The target was a bacterial glutaredoxin, a small protein of thiol-disulfide exchange. The binder, a nanobody, sat on a site made of several loops and a short stretch of helix.

Target sequence: MSSVIVYTGILCGFCDRAKGLLKEKNIKFKEINIFEQPEKKDEMINLSGGRMTVPQIFIGNKHIGGWDDLYKLNNEGHLENILKSEGIE

Starting nanobody: QLQLVESGGGLVQAGGSMRLSCAASGSISFYIMGWHRQAPGKQRELVAAIAGERLIYDDSVKGRFTISRDNTKNTVYLQMNSLKVEDTAVYYCARIDIRGGIYNFYWGQGTQVTVSS

In silico complex, binder last:
């Protein structure tokens, strides 16, 4: 089942912004906090092709990137199209 | 070459108490210090952490466990009360460095806590 996944940590303002944007647009997501689950840090790095920072956002199988990338997609009007293409309503 | 050495683990009956200590080879004053645990067949998960003035606890241990530190001794403590069989795990002390959104974990060797019914 396709889902939106956000990798987060503590003391992370950009994580709060990413989650806030998704909530404002009524997009359900799963949060994976790498401070709470340290082994998920390696998972994040592997799935993102080497990105070591939080947040990292995935929509279905597509790696969106961090807060700046999500913000840009939303402002350019592309976010809904990506959700549709990954089977997320 | 930071070294973190946990002590104080062992066997305790359910309902009992135990105090873990973590001695660091260097200063801990400006770092996030924490305890994670790894139960059999599971990955390491947060128990408690101290970040500046903030205390962070996993919901499963709130009200039962207390994290504290003594910066003059470079030592972190975990007081565990009202222990449950589910608390059985290897407990790891950690220093967590966050720079530019990158989380680096520096782990001790761990100390076994076994809670018997």

All structures and binding effects described here were predicted by computation, and none was measured. Numbering runs sequentially along each chain, without an antibody scheme.

At the start, target Phe35 was surrounded by binder Ile32, Leu46, Ala49, Ile96, Tyr103 and Phe105. The binder's framework met target Glu36, Pro38 and Glu39, while its CDR3 loop ran along target Met52, Thr53 and Val54. Each variant was made from the best design so far, called the parent.

The first swap was phenylalanine 105 to tryptophan in CDR3, where the old ring lay against target Phe35 and Pro38. It left the binder's predicted hold about as it was, and the parent stayed. Tryptophan touched target Ile34, Pro38 and Lys41 but not Phe35. Binder His36 lost its hydrogen bond to the target Phe35 backbone, and binder Tyr103 lost contact with target Gly9, so gains and losses may have cancelled.

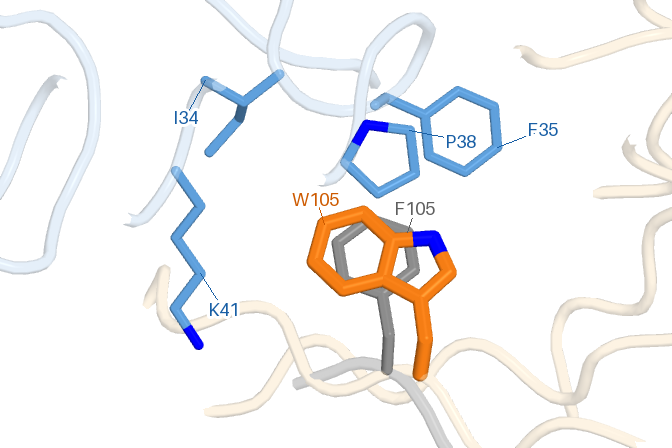
Phenylalanine 105 to tryptophan, with the old side chain in gray, the new one in orange, and target Ile34, Phe35, Pro38 and Lys41 in blue. These views use one predicted model apiece and draw its polar contacts as dashes; the text goes by what most predictions agree on, which may be fewer bonds.

Glycine 100 to tyrosine changed a CDR3 residue that only grazed target Thr53. Computed binding by this variant resembled that of the parent, and the swap was not kept. Tyrosine also just grazed that threonine, apparently finding no surface for its ring.

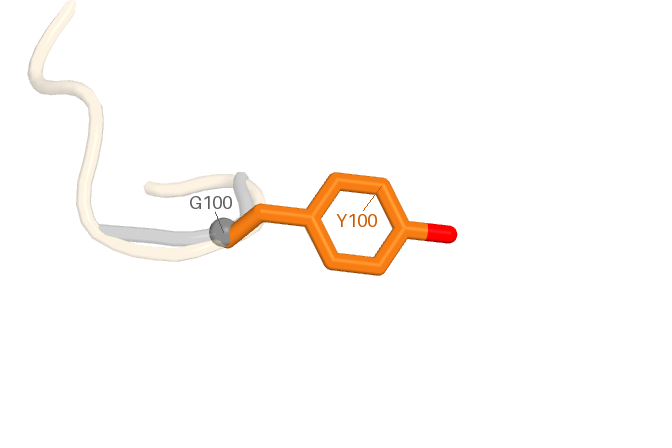
Glycine 100 to tyrosine, with no target residue near enough to be drawn.

Alanine 51 to valine altered a CDR2 position with no lasting target contact. According to the model, the swap likely enhanced binding, and this variant became the parent. Valine rested against target Ile10 and Leu11, and binder Ile98 now reached Ile10 too. The branched side chain probably covered a hydrophobic patch that alanine was too short to reach.

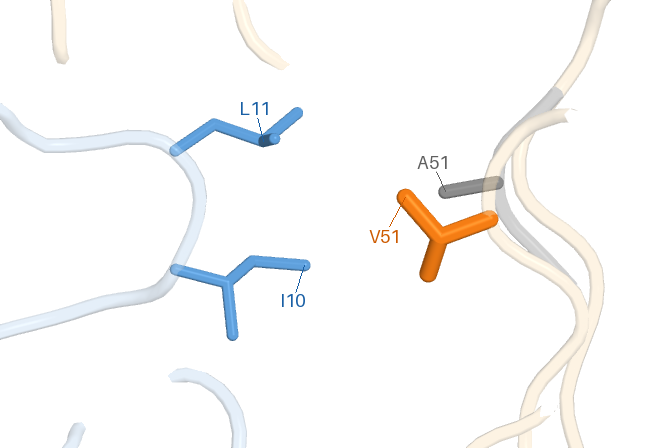
Alanine 51 to valine, beside target Ile10 and Leu11.

One CDR3 variant combined isoleucine 98 to leucine, glycine 101 to aspartate and isoleucine 102 to leucine. In the parent, Ile98 touched target Ile10, Gly101 skimmed target Met52 to Val54, and Ile102 lay on target Met52 and Thr53. With these swaps, the binder was predicted to grip worse, and they were dropped. Leu98 shifted to target Leu11, and Leu102 kept only Met52. Asp101 met target Thr53 and Val54, with a backbone hydrogen bond to the latter. Placing a charge against uncharged residues may have been costly, but no swap was isolated.

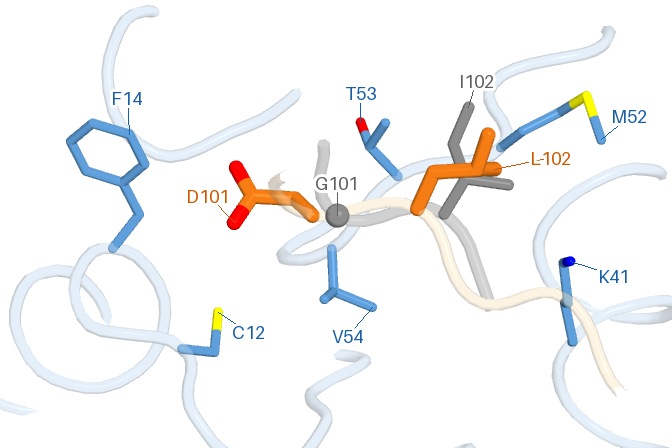
Glycine 101 to aspartate and isoleucine 102 to leucine, near target Met52, Thr53 and Val54.

Next came phenylalanine 105 to asparagine, replacing a ring that rested on target Pro38. The modelled outcome for binding was a decline, so phenylalanine stayed. Asparagine hardly reached the proline. Aromatic rings stack well on proline, and a small polar amide was probably a poor substitute.

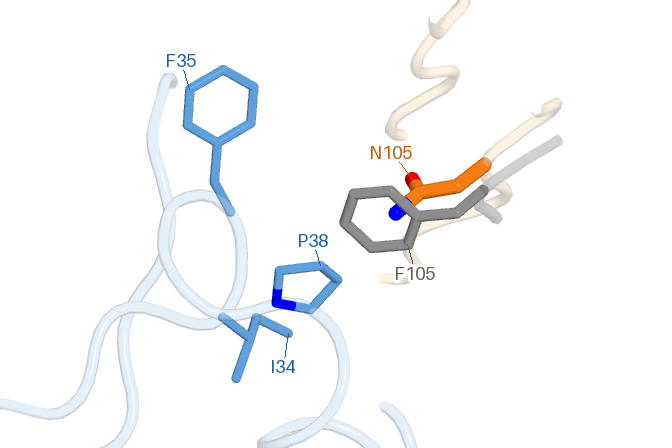
Phenylalanine 105 to asparagine, with target Ile34, Phe35 and Pro38.

Isoleucine 102 to leucine was then paired with asparagine 104 to aspartate in CDR3. The isoleucine contacted target Met52 and Thr53, and the asparagine brushed target Lys41. The pair left the predicted hold tighter, and both swaps entered the parent. Asp104 formed a salt bridge with target Lys41, Leu102 touched Met52 alone, and binder Tyr103 gained packing against target Ile10. Charge pairing seemed the likeliest reason, although neither swap was tested alone.

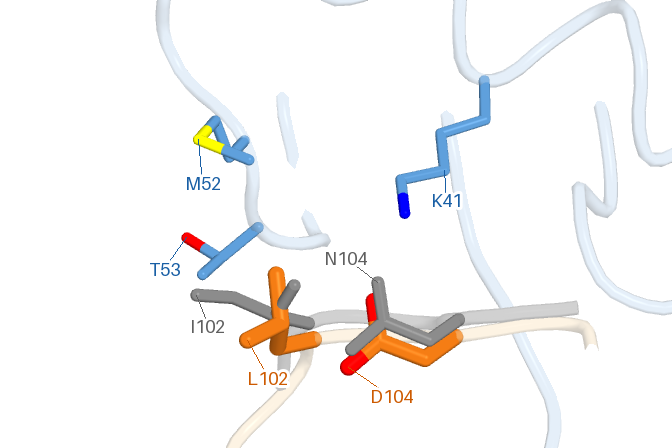
Isoleucine 102 to leucine and asparagine 104 to aspartate, with target Lys41, Met52 and Thr53.

Valine 51 to tyrosine came with glycine 101 to methionine. The valine covered target Ile10 and Leu11, while the glycine shared a backbone hydrogen bond with target Val54. Predicted binding trailed far behind that of the parent, which was retained. Tyr51 touched only Leu11, whereas Met101 kept the hydrogen bond and added packing against target Phe14, Thr53 and Val54. The contacts did not explain so large a drop, though either bulky residue may have strained the fit.

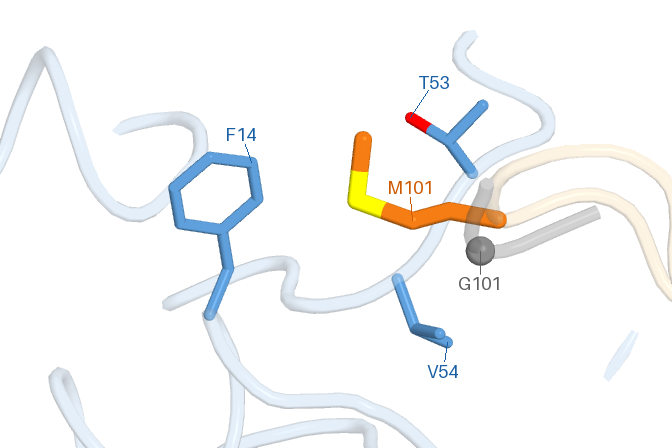
Glycine 101 to methionine, with target Phe14, Thr53 and Val54.

Isoleucine 96 to glutamine and aspartate 104 to glutamate changed CDR3 residues that met target Phe35 and Lys41, respectively. By the model's account, they likely diminished binding greatly, and neither was kept. Gln96 still touched target Phe35, but binder Tyr103 no longer did, and Glu104 lost the salt bridge despite keeping the charge. A polar amide beside the ring, an overlong acid, or both could have been responsible.

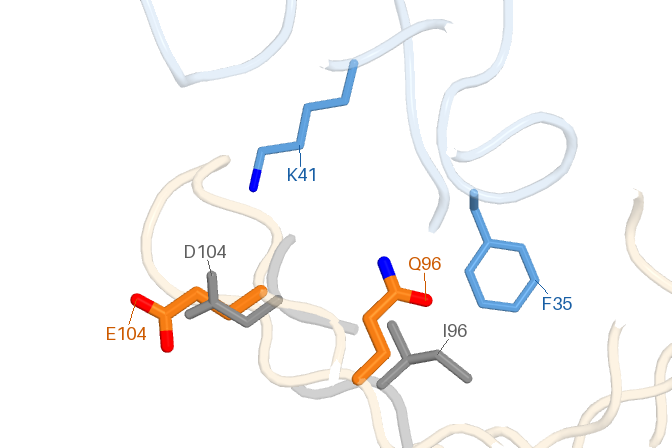
Isoleucine 96 to glutamine and aspartate 104 to glutamate, with target Phe35 and Lys41.

Another variant carried serine 29 to alanine and phenylalanine 30 to histidine in CDR1, plus tyrosine 103 to histidine in CDR3. Neither CDR1 residue had a stable target contact. The tyrosine lay among target Gly9, Ile10, Ile34, Phe35 and Val54, and hydrogen-bonded to the Ile10 backbone and, through its own backbone, to target Lys41. With these swaps, the binder was expected to grip better, and all three were carried forward. His103 kept both hydrogen bonds but gave up packing on Ile10 and Val54, while binder Ile98 gained target Leu11. The smaller ring may have fitted more easily. The CDR1 residues stayed off the target, but an indirect contribution could not be excluded.

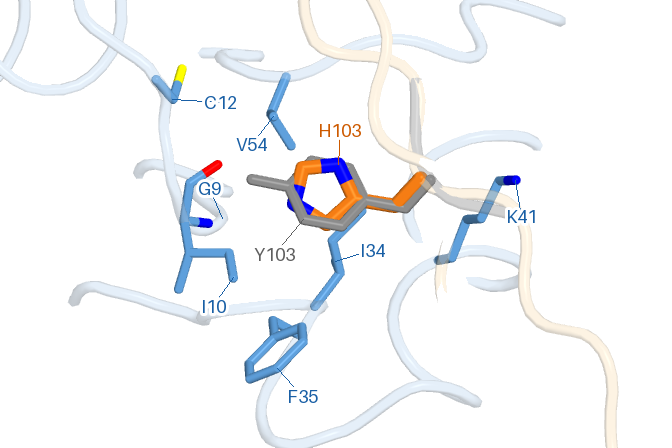
Tyrosine 103 to histidine, among target Gly9, Ile10, Ile34, Phe35, Lys41 and Val54.

Valine 51 to alanine, isoleucine 98 to asparagine and histidine 103 to tyrosine were tried together. The valine and isoleucine both covered target Ile10 and Leu11, and the histidine sat against target Gly9, Ile34 and Phe35. The computed outcome for binding was a steep decline, and the parent stood. Ala51 and Asn98 scarcely reached the hydrophobic pair, Tyr103 regained target Val54, and binder Arg44 lost its hydrogen bond to target Glu39. Binder Arg54 and Ile56 picked up target Leu11 and Ile10, but apparently could not replace the lost cover.

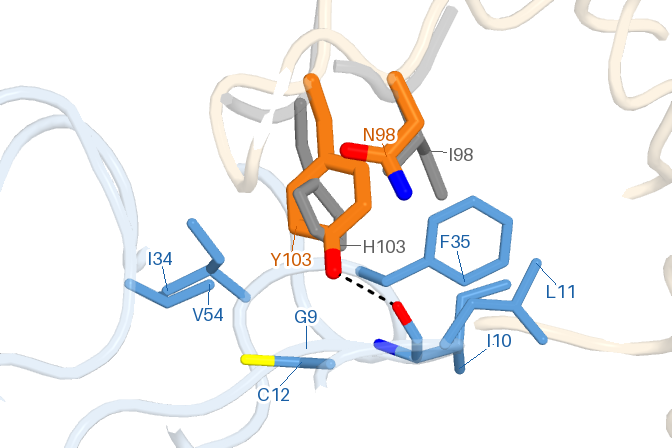
Histidine 103 to tyrosine and isoleucine 98 to asparagine, near target Gly9, Ile10, Leu11, Ile34 and Phe35.

The next variant joined isoleucine 96 to leucine, glycine 100 to leucine and leucine 102 to phenylalanine. The old residues touched target Phe35, Thr53 (faintly) and Met52, respectively. The swaps left the modelled hold far looser and were discarded. Leu96 still met Phe35, Leu100 remained marginal, and Phe102 added Thr53, but binder Ile32 lost target Phe35. Altered branching at position 96 may have disturbed the packing around that ring, though the effects could not be separated here.

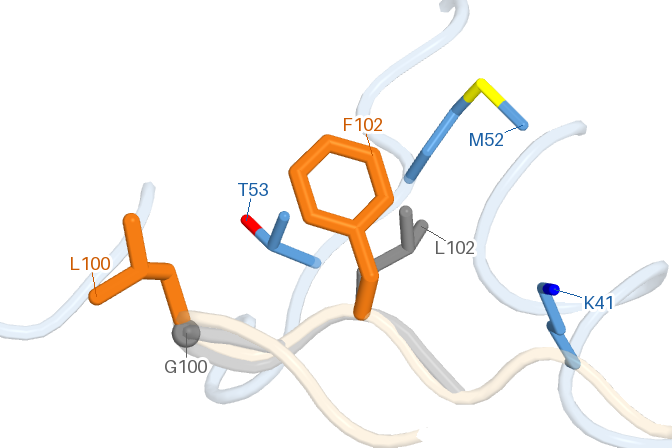
Leucine 102 to phenylalanine and glycine 100 to leucine, with target Lys41, Met52 and Thr53.

Phenylalanine 105 to isoleucine returned to the ring lying on target Pro38. Predicted binding fell far short of the parent's, and the swap was rejected. Isoleucine made only glancing contact with the proline, and binder His103 lost target Phe35. Since tryptophan had been tolerated and asparagine had not, this position seemed to need an aromatic face, with hydrophobicity alone being insufficient.

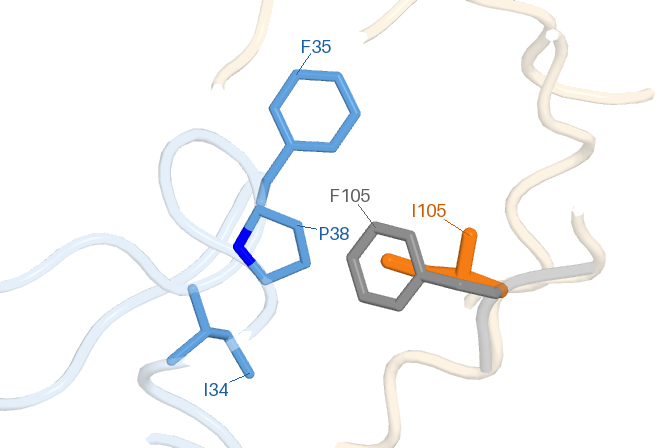
Phenylalanine 105 to isoleucine, with target Ile34, Phe35 and Pro38.

Isoleucine 98 to asparagine was combined with aspartate 104 to proline. The isoleucine lay on target Ile10 and Leu11, and the aspartate paired with target Lys41. The model indicated that binding was likely much diminished, so the parent was kept. The variant could not be placed reliably on the target, leaving its contacts unknown. Lost hydrophobic cover, lost charge and proline's constraint on the loop were all plausible causes.

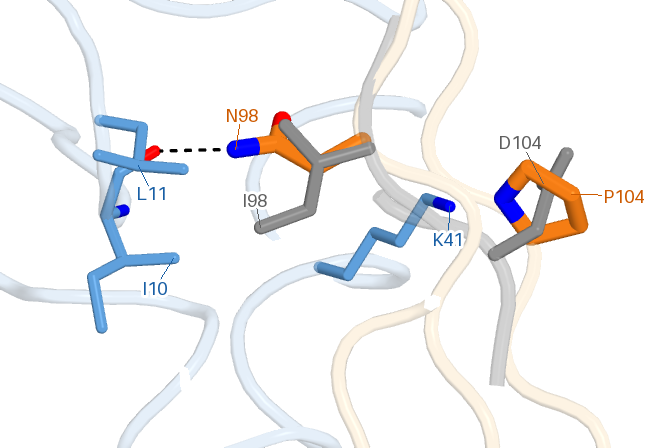
Isoleucine 98 to asparagine and aspartate 104 to proline, with target Ile10, Leu11 and Lys41.

Leucine 102 to phenylalanine was then made alone, at the residue touching target Met52. With this swap, the binder was predicted to grip about the same, and leucine stayed. Phenylalanine reached both Met52 and Thr53 of the target, suggesting a position tolerant of different hydrophobic shapes. The earlier large loss involving this swap therefore probably came from position 96 or 100, or from the combination.

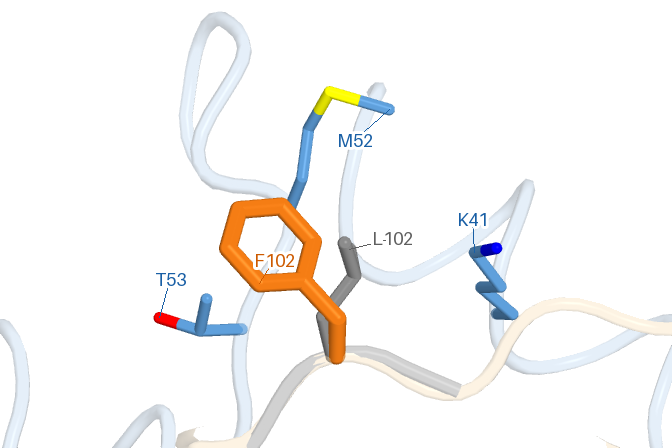
Leucine 102 to phenylalanine, with target Lys41, Met52 and Thr53.

Histidine 103 to tryptophan replaced the ring that sat against target Gly9, Ile34 and Phe35 and bonded to the Ile10 backbone. The predicted result was a large decline in binding, and histidine was retained. Tryptophan added packing on target Ile10 and Val54 but lost that hydrogen bond. Binder Ile32 also came off target Phe35, and binder Ile98 off target Ile10. The double ring probably crowded its neighbors while missing a bond that both histidine and tyrosine could make.

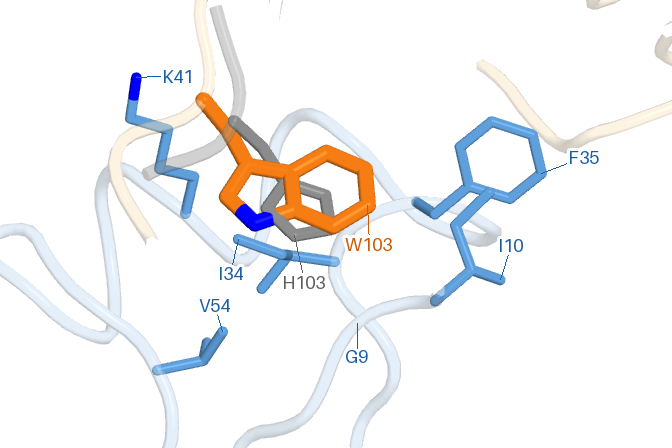
Histidine 103 to tryptophan, among target Gly9, Ile10, Ile34, Phe35, Lys41 and Val54.

Isoleucine 32 to valine shortened a CDR1 side chain in contact with target Phe35. It left the computed hold looser and was not adopted. Valine still touched the ring, while binder Leu102 traded its contact with target Met52 for a backbone hydrogen bond to target Lys41. One carbon fewer may have made the fit around Phe35 less snug.

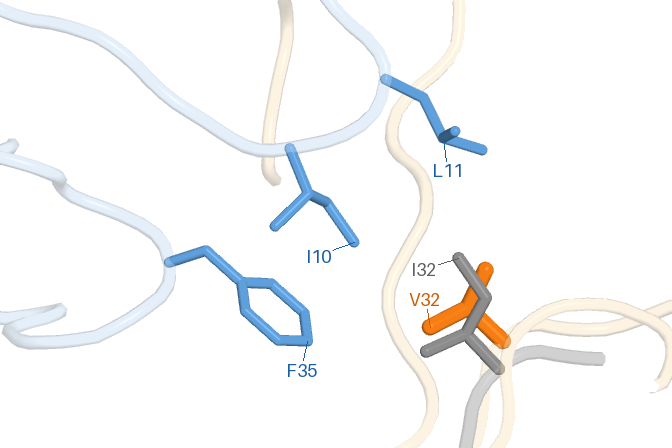
Isoleucine 32 to valine, with target Ile10, Leu11 and Phe35.

Isoleucine 96 to methionine, glycine 101 to serine and histidine 103 to threonine were made together. The isoleucine touched target Phe35, the glycine bonded to target Val54, and the histidine bridged the target's Ile10 and Phe35 loops. Modelled binding trailed the parent's by a wide margin, and the variant was set aside. Met96 kept Phe35, and Ser101 added contact with target Thr53 and a side-chain hydrogen bond to the Val54 backbone. Thr103 retained only its backbone bond to target Lys41. Losing the ring's contacts was a plausible cause, though the other swaps may have contributed.

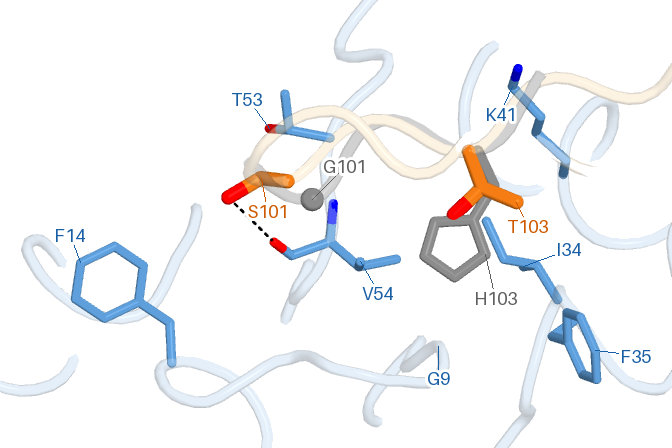
Histidine 103 to threonine and glycine 101 to serine, near target Gly9, Ile34, Phe35, Lys41, Thr53 and Val54.

The best design overall carried serine 29 to alanine, phenylalanine 30 to histidine, alanine 51 to valine, isoleucine 102 to leucine, tyrosine 103 to histidine and asparagine 104 to aspartate. It was predicted to bind far better than the starting nanobody, with a confidently modelled interface.

Final nanobody: QLQLVESGGGLVQAGGSMRLSCAASGSIAHYIMGWHRQAPGKQRELVAAIVGERLIYDDSVKGRFTISRDNTKNTVYLQMNSLKVEDTAVYYCARIDIRGGLHDFYWGQGTQVTVSS

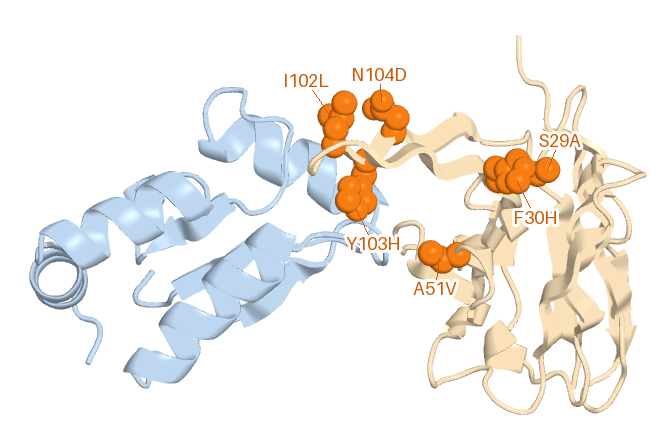
The whole final complex, with the target in pale blue, the binder in pale orange and the side chains that differ from the start as orange spheres.

Taken together, the predictions favored a binder that enclosed target Phe35 in closely fitted hydrophobic side chains, with isoleucine at 32 and 96 alongside Leu46 and Ala49. They favored covering target Ile10 and Leu11 with branched aliphatic residues, valine at 51 and isoleucine at 98. In CDR3, the preferred set was a modest ring at 103 able to hydrogen-bond to the target Ile10 backbone, aspartate at 104 facing target Lys41, and an aromatic ring at 105 on target Pro38. Binder Gly101 bonded to target Val54 without needing a side chain, and position 102 accepted leucine or phenylalanine against target Met52. Framework His36, Gln43, Arg44, Leu46 and Trp107 met the target between Phe35 and Glu39, but were never varied.

The predictions disfavored a shorter residue at 32, tryptophan at 103 and nonaromatic residues at 105. Variants with asparagine at 98, or any tested replacement of Ile96, Gly101 or Asp104, also fared worse, although always in company with other swaps. Extra bulk often added contacts without improving predicted binding, so matching shape and charge appeared to matter more than touching more of the target.